User: The target is a bacterial ASCH domain-containing protein: MKALSIRQPWAWLIIYGGKDIENRSWHTKLRGRFLVHAAKGMTSKEYCDGLEFAMRAGDIRLLRDFPTSQEMLQSWCGGIVGSAELVDSVDSSDSPWYMGEKGFVLRDPQPLPFLPLKGRLGFFEVEVAP

The starting minibinder is: SEEEKRKAFEKAGKNLIKALKEGIKEAKASKGDTKNDIKVMKELIKDTKAILKLGSEELLKEAYAKASGNKAVRSNPKIAFAFHALFRHFPQ

Predicted structure:
Amino acid sequence: MKALSIRQPWAWLIIYGGKDIENRSWHTKLRGRFLVHAAKGMTSKEYCDGLEFAMRAGDIRLLRDFPTSQEMLQSWCGGIVGSAELVDSVDSSDSPWYMGEKGFVLRDPQPLPFLPLKGRLGFFEVEVAP
Amino acid sequence: SEEEKRKAFEKAGKNLIKALKEGIKEAKASKGDTKNDIKVMKELIKDTKAILKLGSEELLKEAYAKASGNKAVRSNPKIAFAFHALFRHFPQ
Repeated sequence: MKALSIRQPWAWLIIYGGKDIENRSWHTKLRGRFLVHAAKGMTSKEYCDGLEFAMRAGDIRLLRDFPTSQEMLQSWCGGIVGSAELVDSVDSSDSPWYMGEKGFVLRDPQPLPFLPLKGRLGFFEVEVAP
Repeated sequence: SEEEKRKAFEKAGKNLIKALKEGIKEAKASKGDTKNDIKVMKELIKDTKAILKLGSEELLKEAYAKASGNKAVRSNPKIAFAFHALFRHFPQ
């Protein structure tokens, strides 16, 4: 099954935060369900940027559930955190999550139990258990 | 525990007030036009005191909307961290 490595806190925001665009400098023809892999590590700037977006969402329950920086580093980095459906790859979008380059349009995020795993560049194969 | 959650909520509110006061000092020292930023931060201090006293989710949401509408406030790391802690420890 294909996986994509995504920096925290953005991977968490895809699964739990309604983030429906993954921003990339490249297009993909891949479609269908893929595993969301949270990259190892997270900088303080990355966390602050994600927290600012979570604060702007206006949903108190989302902000209440948003992990601390320590929780992210301890429990949410360097592994599979969920799955999502890739439905399109676009040059522009009206989504507030779109940042102006290519966007992978995502639907139906599903949380999964954390599975520690090294990430790789681009989409990469993960052997799923029988 | 319930008592630990209540203490964390109160501490988060006190930390937010402290961060807002520091933000006001920084804005007053700035050469830019910061009058509106200072006004918003002063209002948020009053809002935070009311939130701590009343435990009102509506007041917290209103304060959040005000904070998110001001770039100087929402992009300030100390204010953002304290606001996040206030949301996380808000009583059910």

Reply: All structures and outcomes here come from comparing computed predictions, not from measurements.

User: In the first round, does binding get worse or better with the binder mutation F90M?

Reply: Most likely neither, according to the prediction. Position 90 lies in a binder loop, where neither phenylalanine nor methionine keeps steady contact with the target. The starting design remains the incumbent.

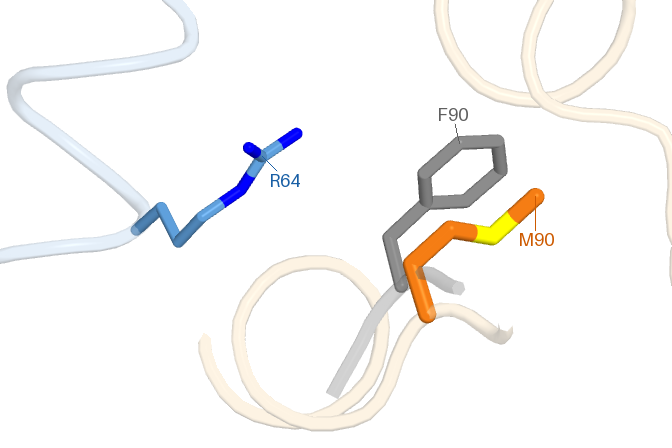
F90M near target R64, with the old side chain gray, the new one orange and target residues blue. Only one of the repeated predictions is pictured each time, with dashes for its possible hydrogen bonds; the discussion ignores those that don't recur across predictions.

User: Does A80M bring about stronger binding than the incumbent's?

Reply: No, predicted binding weakens, so A80 stays. On binder helix 5, alanine rests against target L51, whereas methionine only grazes target L51 and M55. Binder K61, F83 and H84 also lose their packing against target I60, M55 and L63, respectively, suggesting that the long side chain unsettles the wider fit.

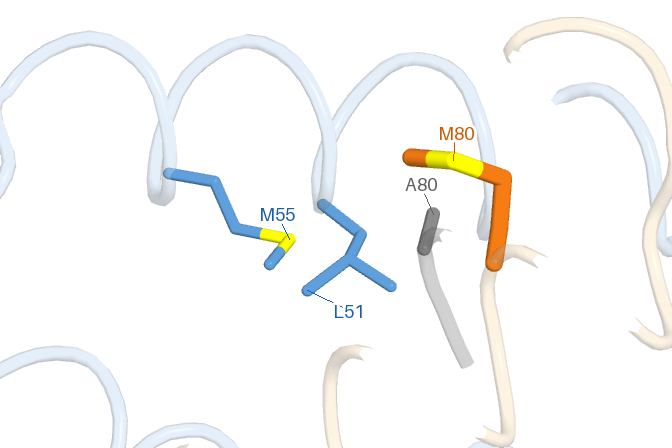
A80M beside target L51 and M55.

User: Does A80W make this a weaker binder?

Reply: Yes, far weaker in the prediction, and it is dropped. With tryptophan replacing the alanine against target L51, the binder cannot be placed reliably. The rigid double ring is probably too bulky for this spot.

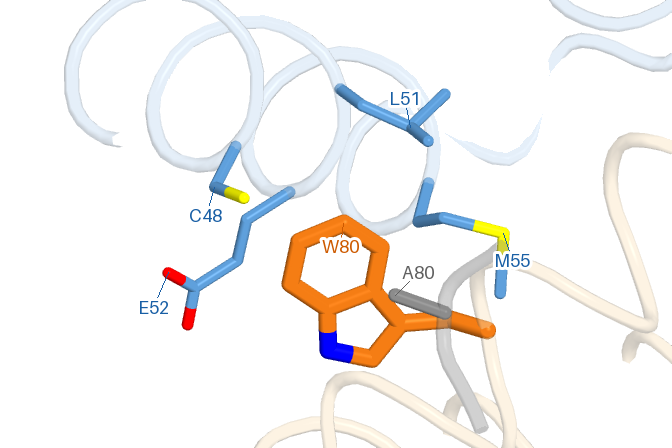
A80W with target C48, L51, E52 and M55.

User: Would you expect K61E to help the binder engage the target?

Reply: No, modelled engagement seems unaffected, and K61 stays. Both side chains lean on target I60 from binder helix 3, although binder R88 loses its contact with target T68. The contact at 61 probably relies on the side chain's carbon stem more than its charge.

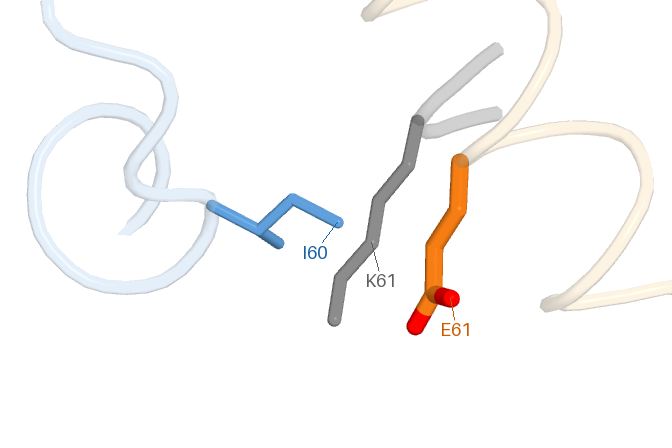
K61E beside target I60.

User: For Y64R/P77D/A80L, which way does binding move, if at all?

Reply: Sharply downward in the prediction, so the incumbent stands. Its Y64, on helix 3, hydrogen-bonds to the backbone of target A54, M55 and G58 and lies against M55, G58 and L63. Binder P77 skims target C48, and binder A80 meets target L51. The variant has no dependable bound arrangement. Trading an aromatic ring for a charge on this largely nonpolar patch may hurt, but no single mutation can be blamed.

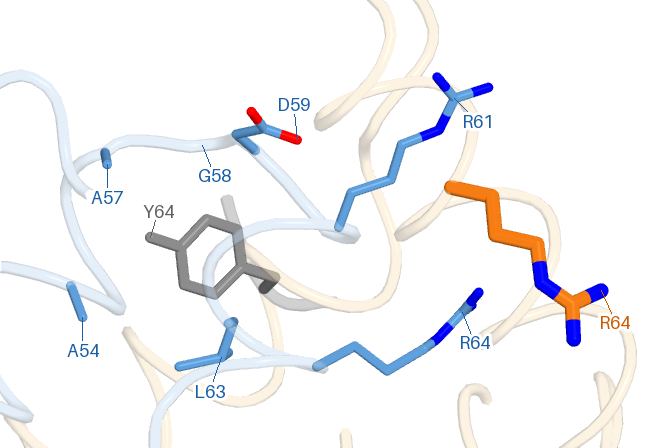
Y64R, overlaid on the incumbent's pose, with target A54, G58, D59 and L63 among the residues drawn.

User: Is binding worse or better with R88S?

Reply: Much worse, the prediction says, and R88 is kept. From binder helix 5, arginine hydrogen-bonds to the backbone of target R64 and F66, lies along R64 and T68, and forms a salt bridge with E71. Serine is uncharged and presumably too short to replace that network, and no convincing complex emerges.

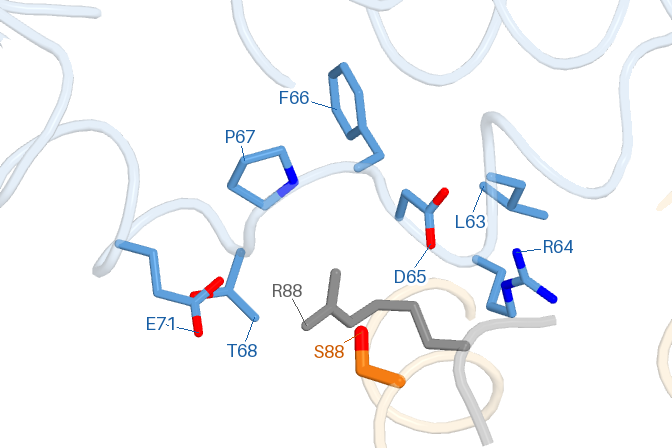
R88S facing target residues that include R64, F66, T68 and E71.

User: Does A80L alone give stronger binding than the incumbent's?

Reply: Yes, stronger binding is predicted, and this variant becomes the incumbent. Where alanine reaches only target L51, leucine nestles against C48, L51, E52 and M55. Since methionine and tryptophan both fare worse than alanine, the benefit likely comes from leucine's compact, branched shape rather than from added hydrophobic bulk in general.

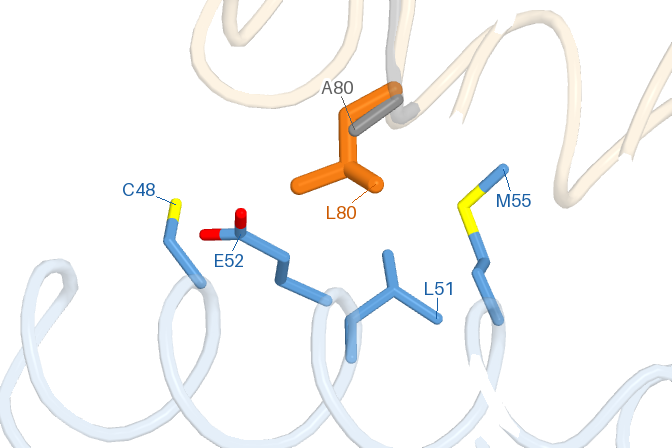
A80L among target C48, L51, E52 and M55.

User: Does L80K/H84I/F87W weaken the binder?

Reply: Yes, predicted binding is far weaker, and the set is discarded. All three mutations lie on binder helix 5. In the incumbent, L80 covers the patch around target L51, and F87 meets target I60 and L63. Binder H84 touches target L51, L63, F66 and T68 and hydrogen-bonds to the backbone of L63 and F66. The variant cannot be positioned with confidence. A buried charge, lost hydrogen bonds or an oversized ring could each contribute.

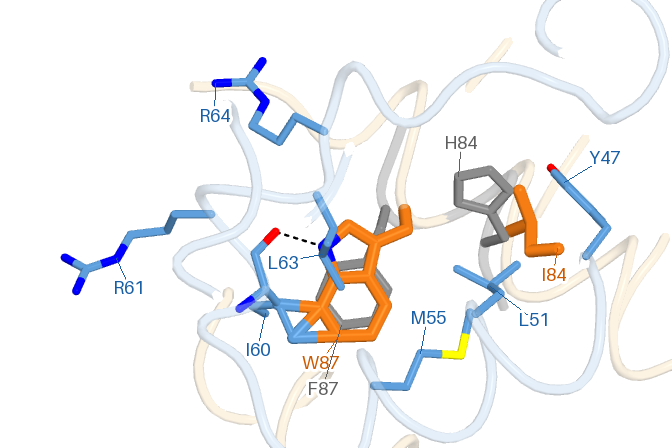
H84I and F87W with target residues including Y47, L51, I60 and L63.

User: Should L80Y help the binder engage?

Reply: No, it is expected to hinder engagement, so L80 stays. Tyrosine still meets target L51, E52 and M55, and swaps packing against C48 for a hydrogen bond to its backbone. However, binder Y64 loses the packing and backbone hydrogen bond it has with target R56 in the incumbent, and binder R74 stops packing against target E52. The ring may be displacing nearby contacts.

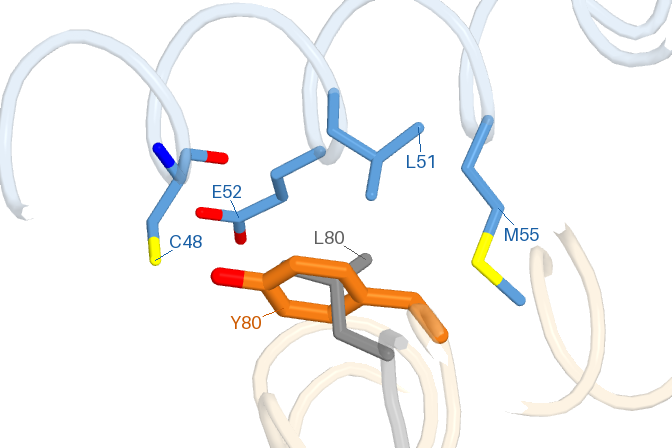
L80Y against target C48, L51, E52 and M55.

User: What is the direction of any change in binding with Y64M/F83Y/F87P?

Reply: Downward: computed binding deteriorates greatly, and the incumbent holds. Its Y64 hydrogen-bonds to the backbone of target M55 and R56, its F83 on helix 5 touches target M55, and its F87 covers target I60 and L63. The variant yields no trustworthy pose. Methionine lacks tyrosine's hydroxyl and proline tends to disrupt helices, but this round cannot separate the mutations' effects.

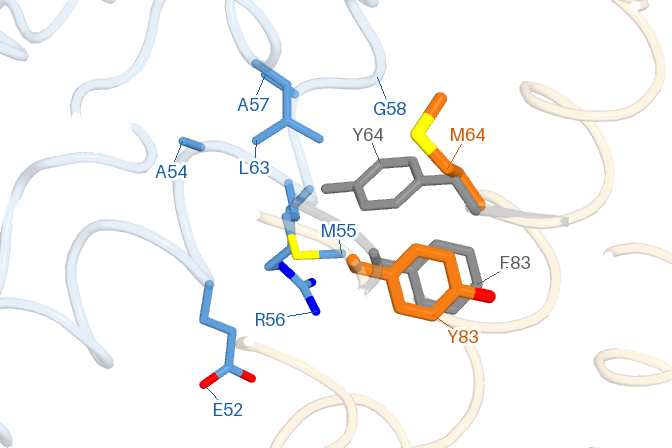
Y64M and F83Y, overlaid on the incumbent's pose, near target residues including M55, R56, G58 and L63.

User: Does binding get worse or better with L60F/K61Q/F87M?

Reply: Most likely neither, going by the prediction, so none is carried forward. On binder helix 3, F60 settles against target I60, which leucine only brushes, and Q61 keeps lysine's contact with that same residue. Binder M87 retains target I60 and L63 and adds R64. Binder S68 and R74 gain contact with target M55, but binder E57 leaves target I60 and binder Y64 leaves target R56. The gains and losses may cancel.

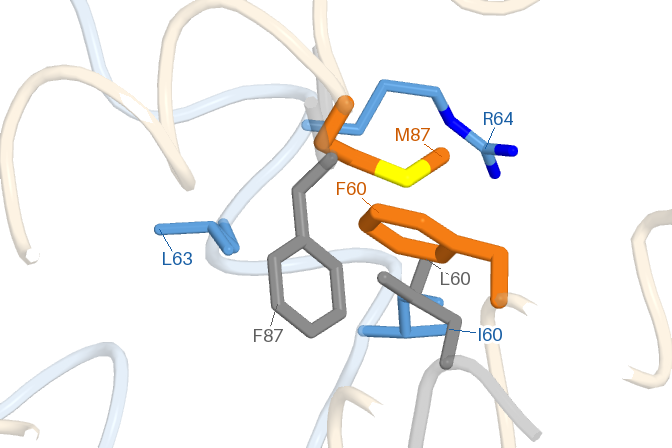
F87M and L60F with target I60, L63 and R64.

User: Does F87V bring about stronger binding than the incumbent's?

Reply: Yes, far stronger binding is predicted, and F87V joins A80L in the incumbent. Valine keeps the contacts with target I60 and L63 and adds R64. Binder Y64 exchanges target R56 for packing against D59 and I60 and a hydrogen bond to the D59 backbone, while binder E57 loses target I60. Methionine at 87 also reaches target R64 without a net gain, albeit alongside other mutations, so valine's advantage may be that its small size lets binder Y64 settle differently.

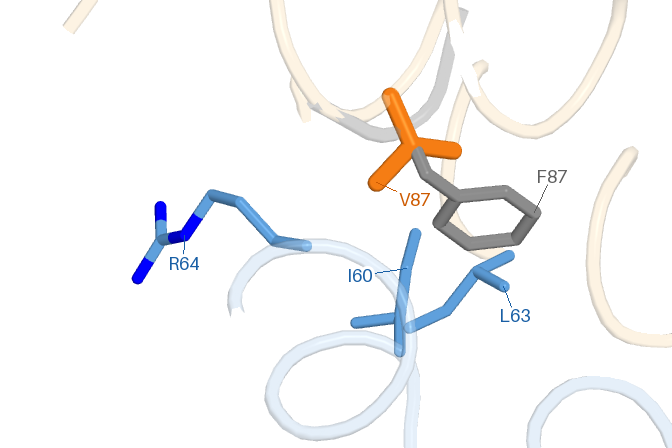
F87V beside target I60, L63 and R64.

User: Does Y64F/L80A/F81L make this a weaker binder?

Reply: No, a stronger one in the prediction, and it becomes the incumbent. Binder F64 gives up tyrosine's hydrogen bonds but still lies against target M55, G58, D59, I60 and L63. Back at alanine, position 80 keeps target L51 and loses E52 and M55. Its neighbour L81 covers target Y47, C48 and L51, as phenylalanine does.

Elsewhere, binder S68 gains a hydrogen bond to the backbone of target M55. Binder R74 also reaches that methionine, and its charge no longer sits close to that of target R56. No mutation earns the credit alone, but in this combination both the hydroxyl at 64 and the leucine at 80 are dispensable.

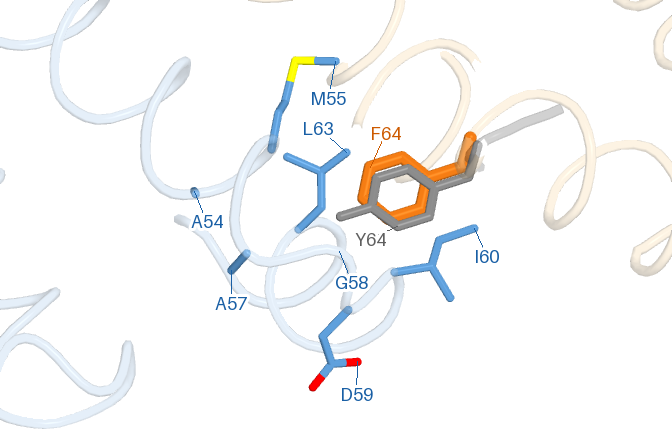
Y64F with target residues including M55, G58, D59, I60 and L63.

User: Would you expect L81K to help engagement?

Reply: No, predicted engagement is about the same, and L81 stays. Leucine sits against target Y47, C48 and L51, while lysine only skims these and S44. Binder P77 gains packing against target C48, which may offset the looser contact.

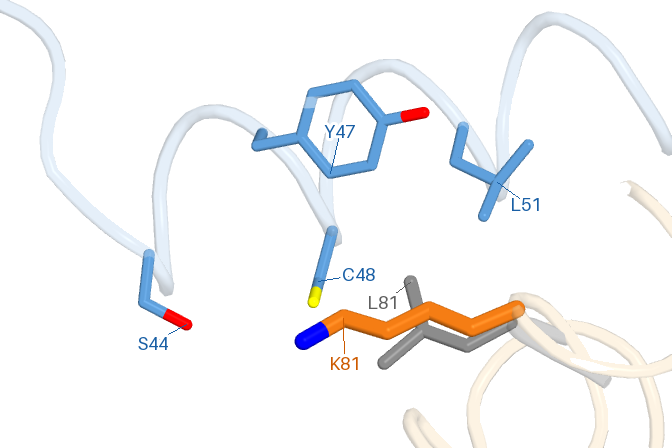
L81K near target S44, Y47, C48 and L51.

User: For S75K/H84K/R88K, which way does binding go, if either?

Reply: Downward: predicted binding deteriorates, so the incumbent remains. On binder helix 4, K75 adds a salt bridge to target E52, which serine already touches. Binder K84 preserves histidine's packing and backbone bonds but loses its hydrogen bond to target Y47. Binder K88 keeps only the salt bridge with target E71, giving up arginine's hold on target R64, F66 and T68.

Binder K61 and L81 also lose target I60 and C48, respectively, and binder R74 again nears the like charge of target R56. These costs plausibly outweigh the new salt bridge, though each mutation's share is unknown.

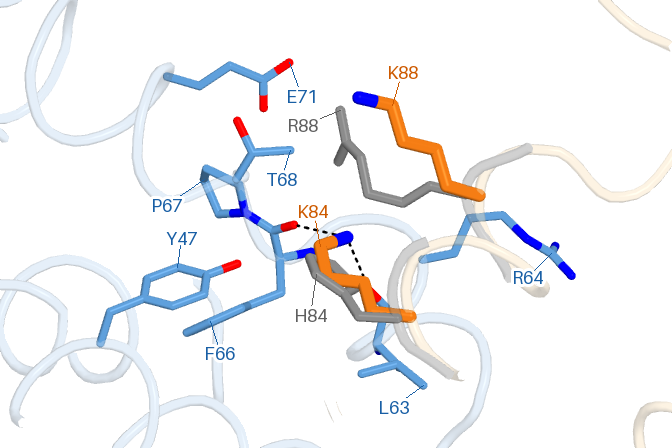
H84K and R88K with target residues including Y47, R64, F66, T68 and E71.

User: Does S68T produce stronger binding than the incumbent's?

Reply: No, modelled binding weakens, and S68 is kept. This serine on binder helix 3 hydrogen-bonds to the backbone of target M55, whereas threonine merely rests against that residue. Binder F64 loses target M55, and binder R74 loses target E52 while approaching the positive charge of target R56. The extra methyl group seems to crowd a tight spot.

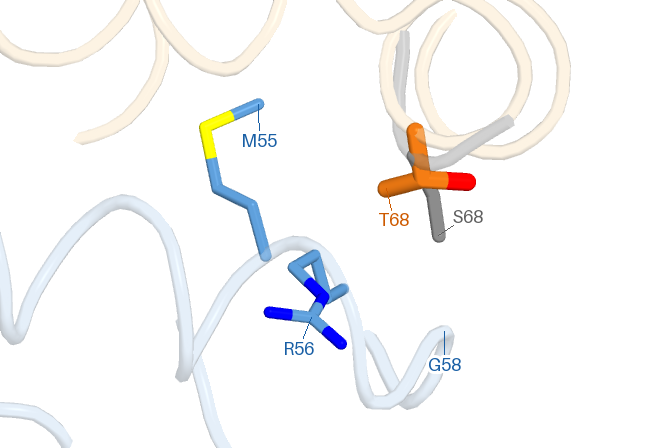
S68T beside target M55, R56 and G58.

User: Does R74I make the binder weaker?

Reply: No, predicted binding is essentially unchanged, so R74 stays. From binder helix 4, isoleucine touches target E52, M55 and R56 just as arginine does, suggesting that packing matters more here than charge. Binder S68 loses its hydrogen bond to target M55 and binder K71 nears the like charge of target R56, with no evident net cost.

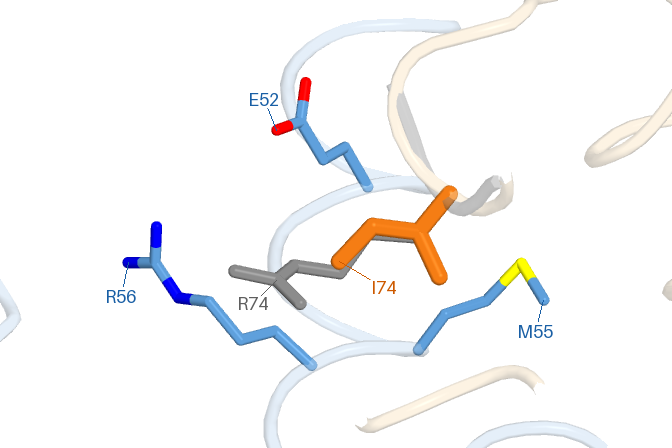
R74I against target E52, M55 and R56.

User: Which design is best overall?

Reply: The one carrying Y64F/F81L/F87V, which has a confidently modelled interface and is predicted to bind far better than the start: SEEEKRKAFEKAGKNLIKALKEGIKEAKASKGDTKNDIKVMKELIKDTKAILKLGSEELLKEAFAKASGNKAVRSNPKIALAFHALVRHFPQ

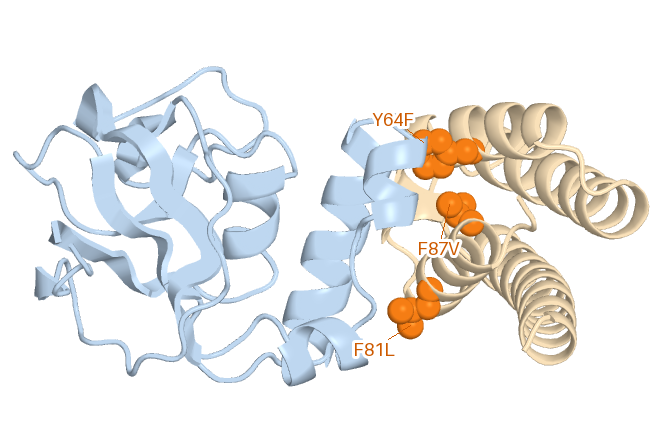
The final complex, with the target pale blue, the binder pale orange and the Y64F/F81L/F87V side chains as orange spheres.

User: What does this target want from a binder?

Reply: The predictions favor closely fitted nonpolar side chains over target L51, M55, I60 and L63, supplied mainly by binder helices 3 and 5. On the binder, that means an aromatic ring at 64, a small branched valine at 87, and alanine or leucine at 80, with L81 and F83 alongside. They also favor polar groups that reach the target's backbone: serine at 68, histidine at 84 and especially arginine at 88, which also pairs with target E71.

Binder positions 61, 74, 81 and 90 tolerate the single mutations tried. The predictions argue against methionine or large aromatics at 80, threonine at 68 and serine at 88. Arginine at 64, proline at 87 and replacements for H84 also look risky, though that evidence comes only from combined mutations.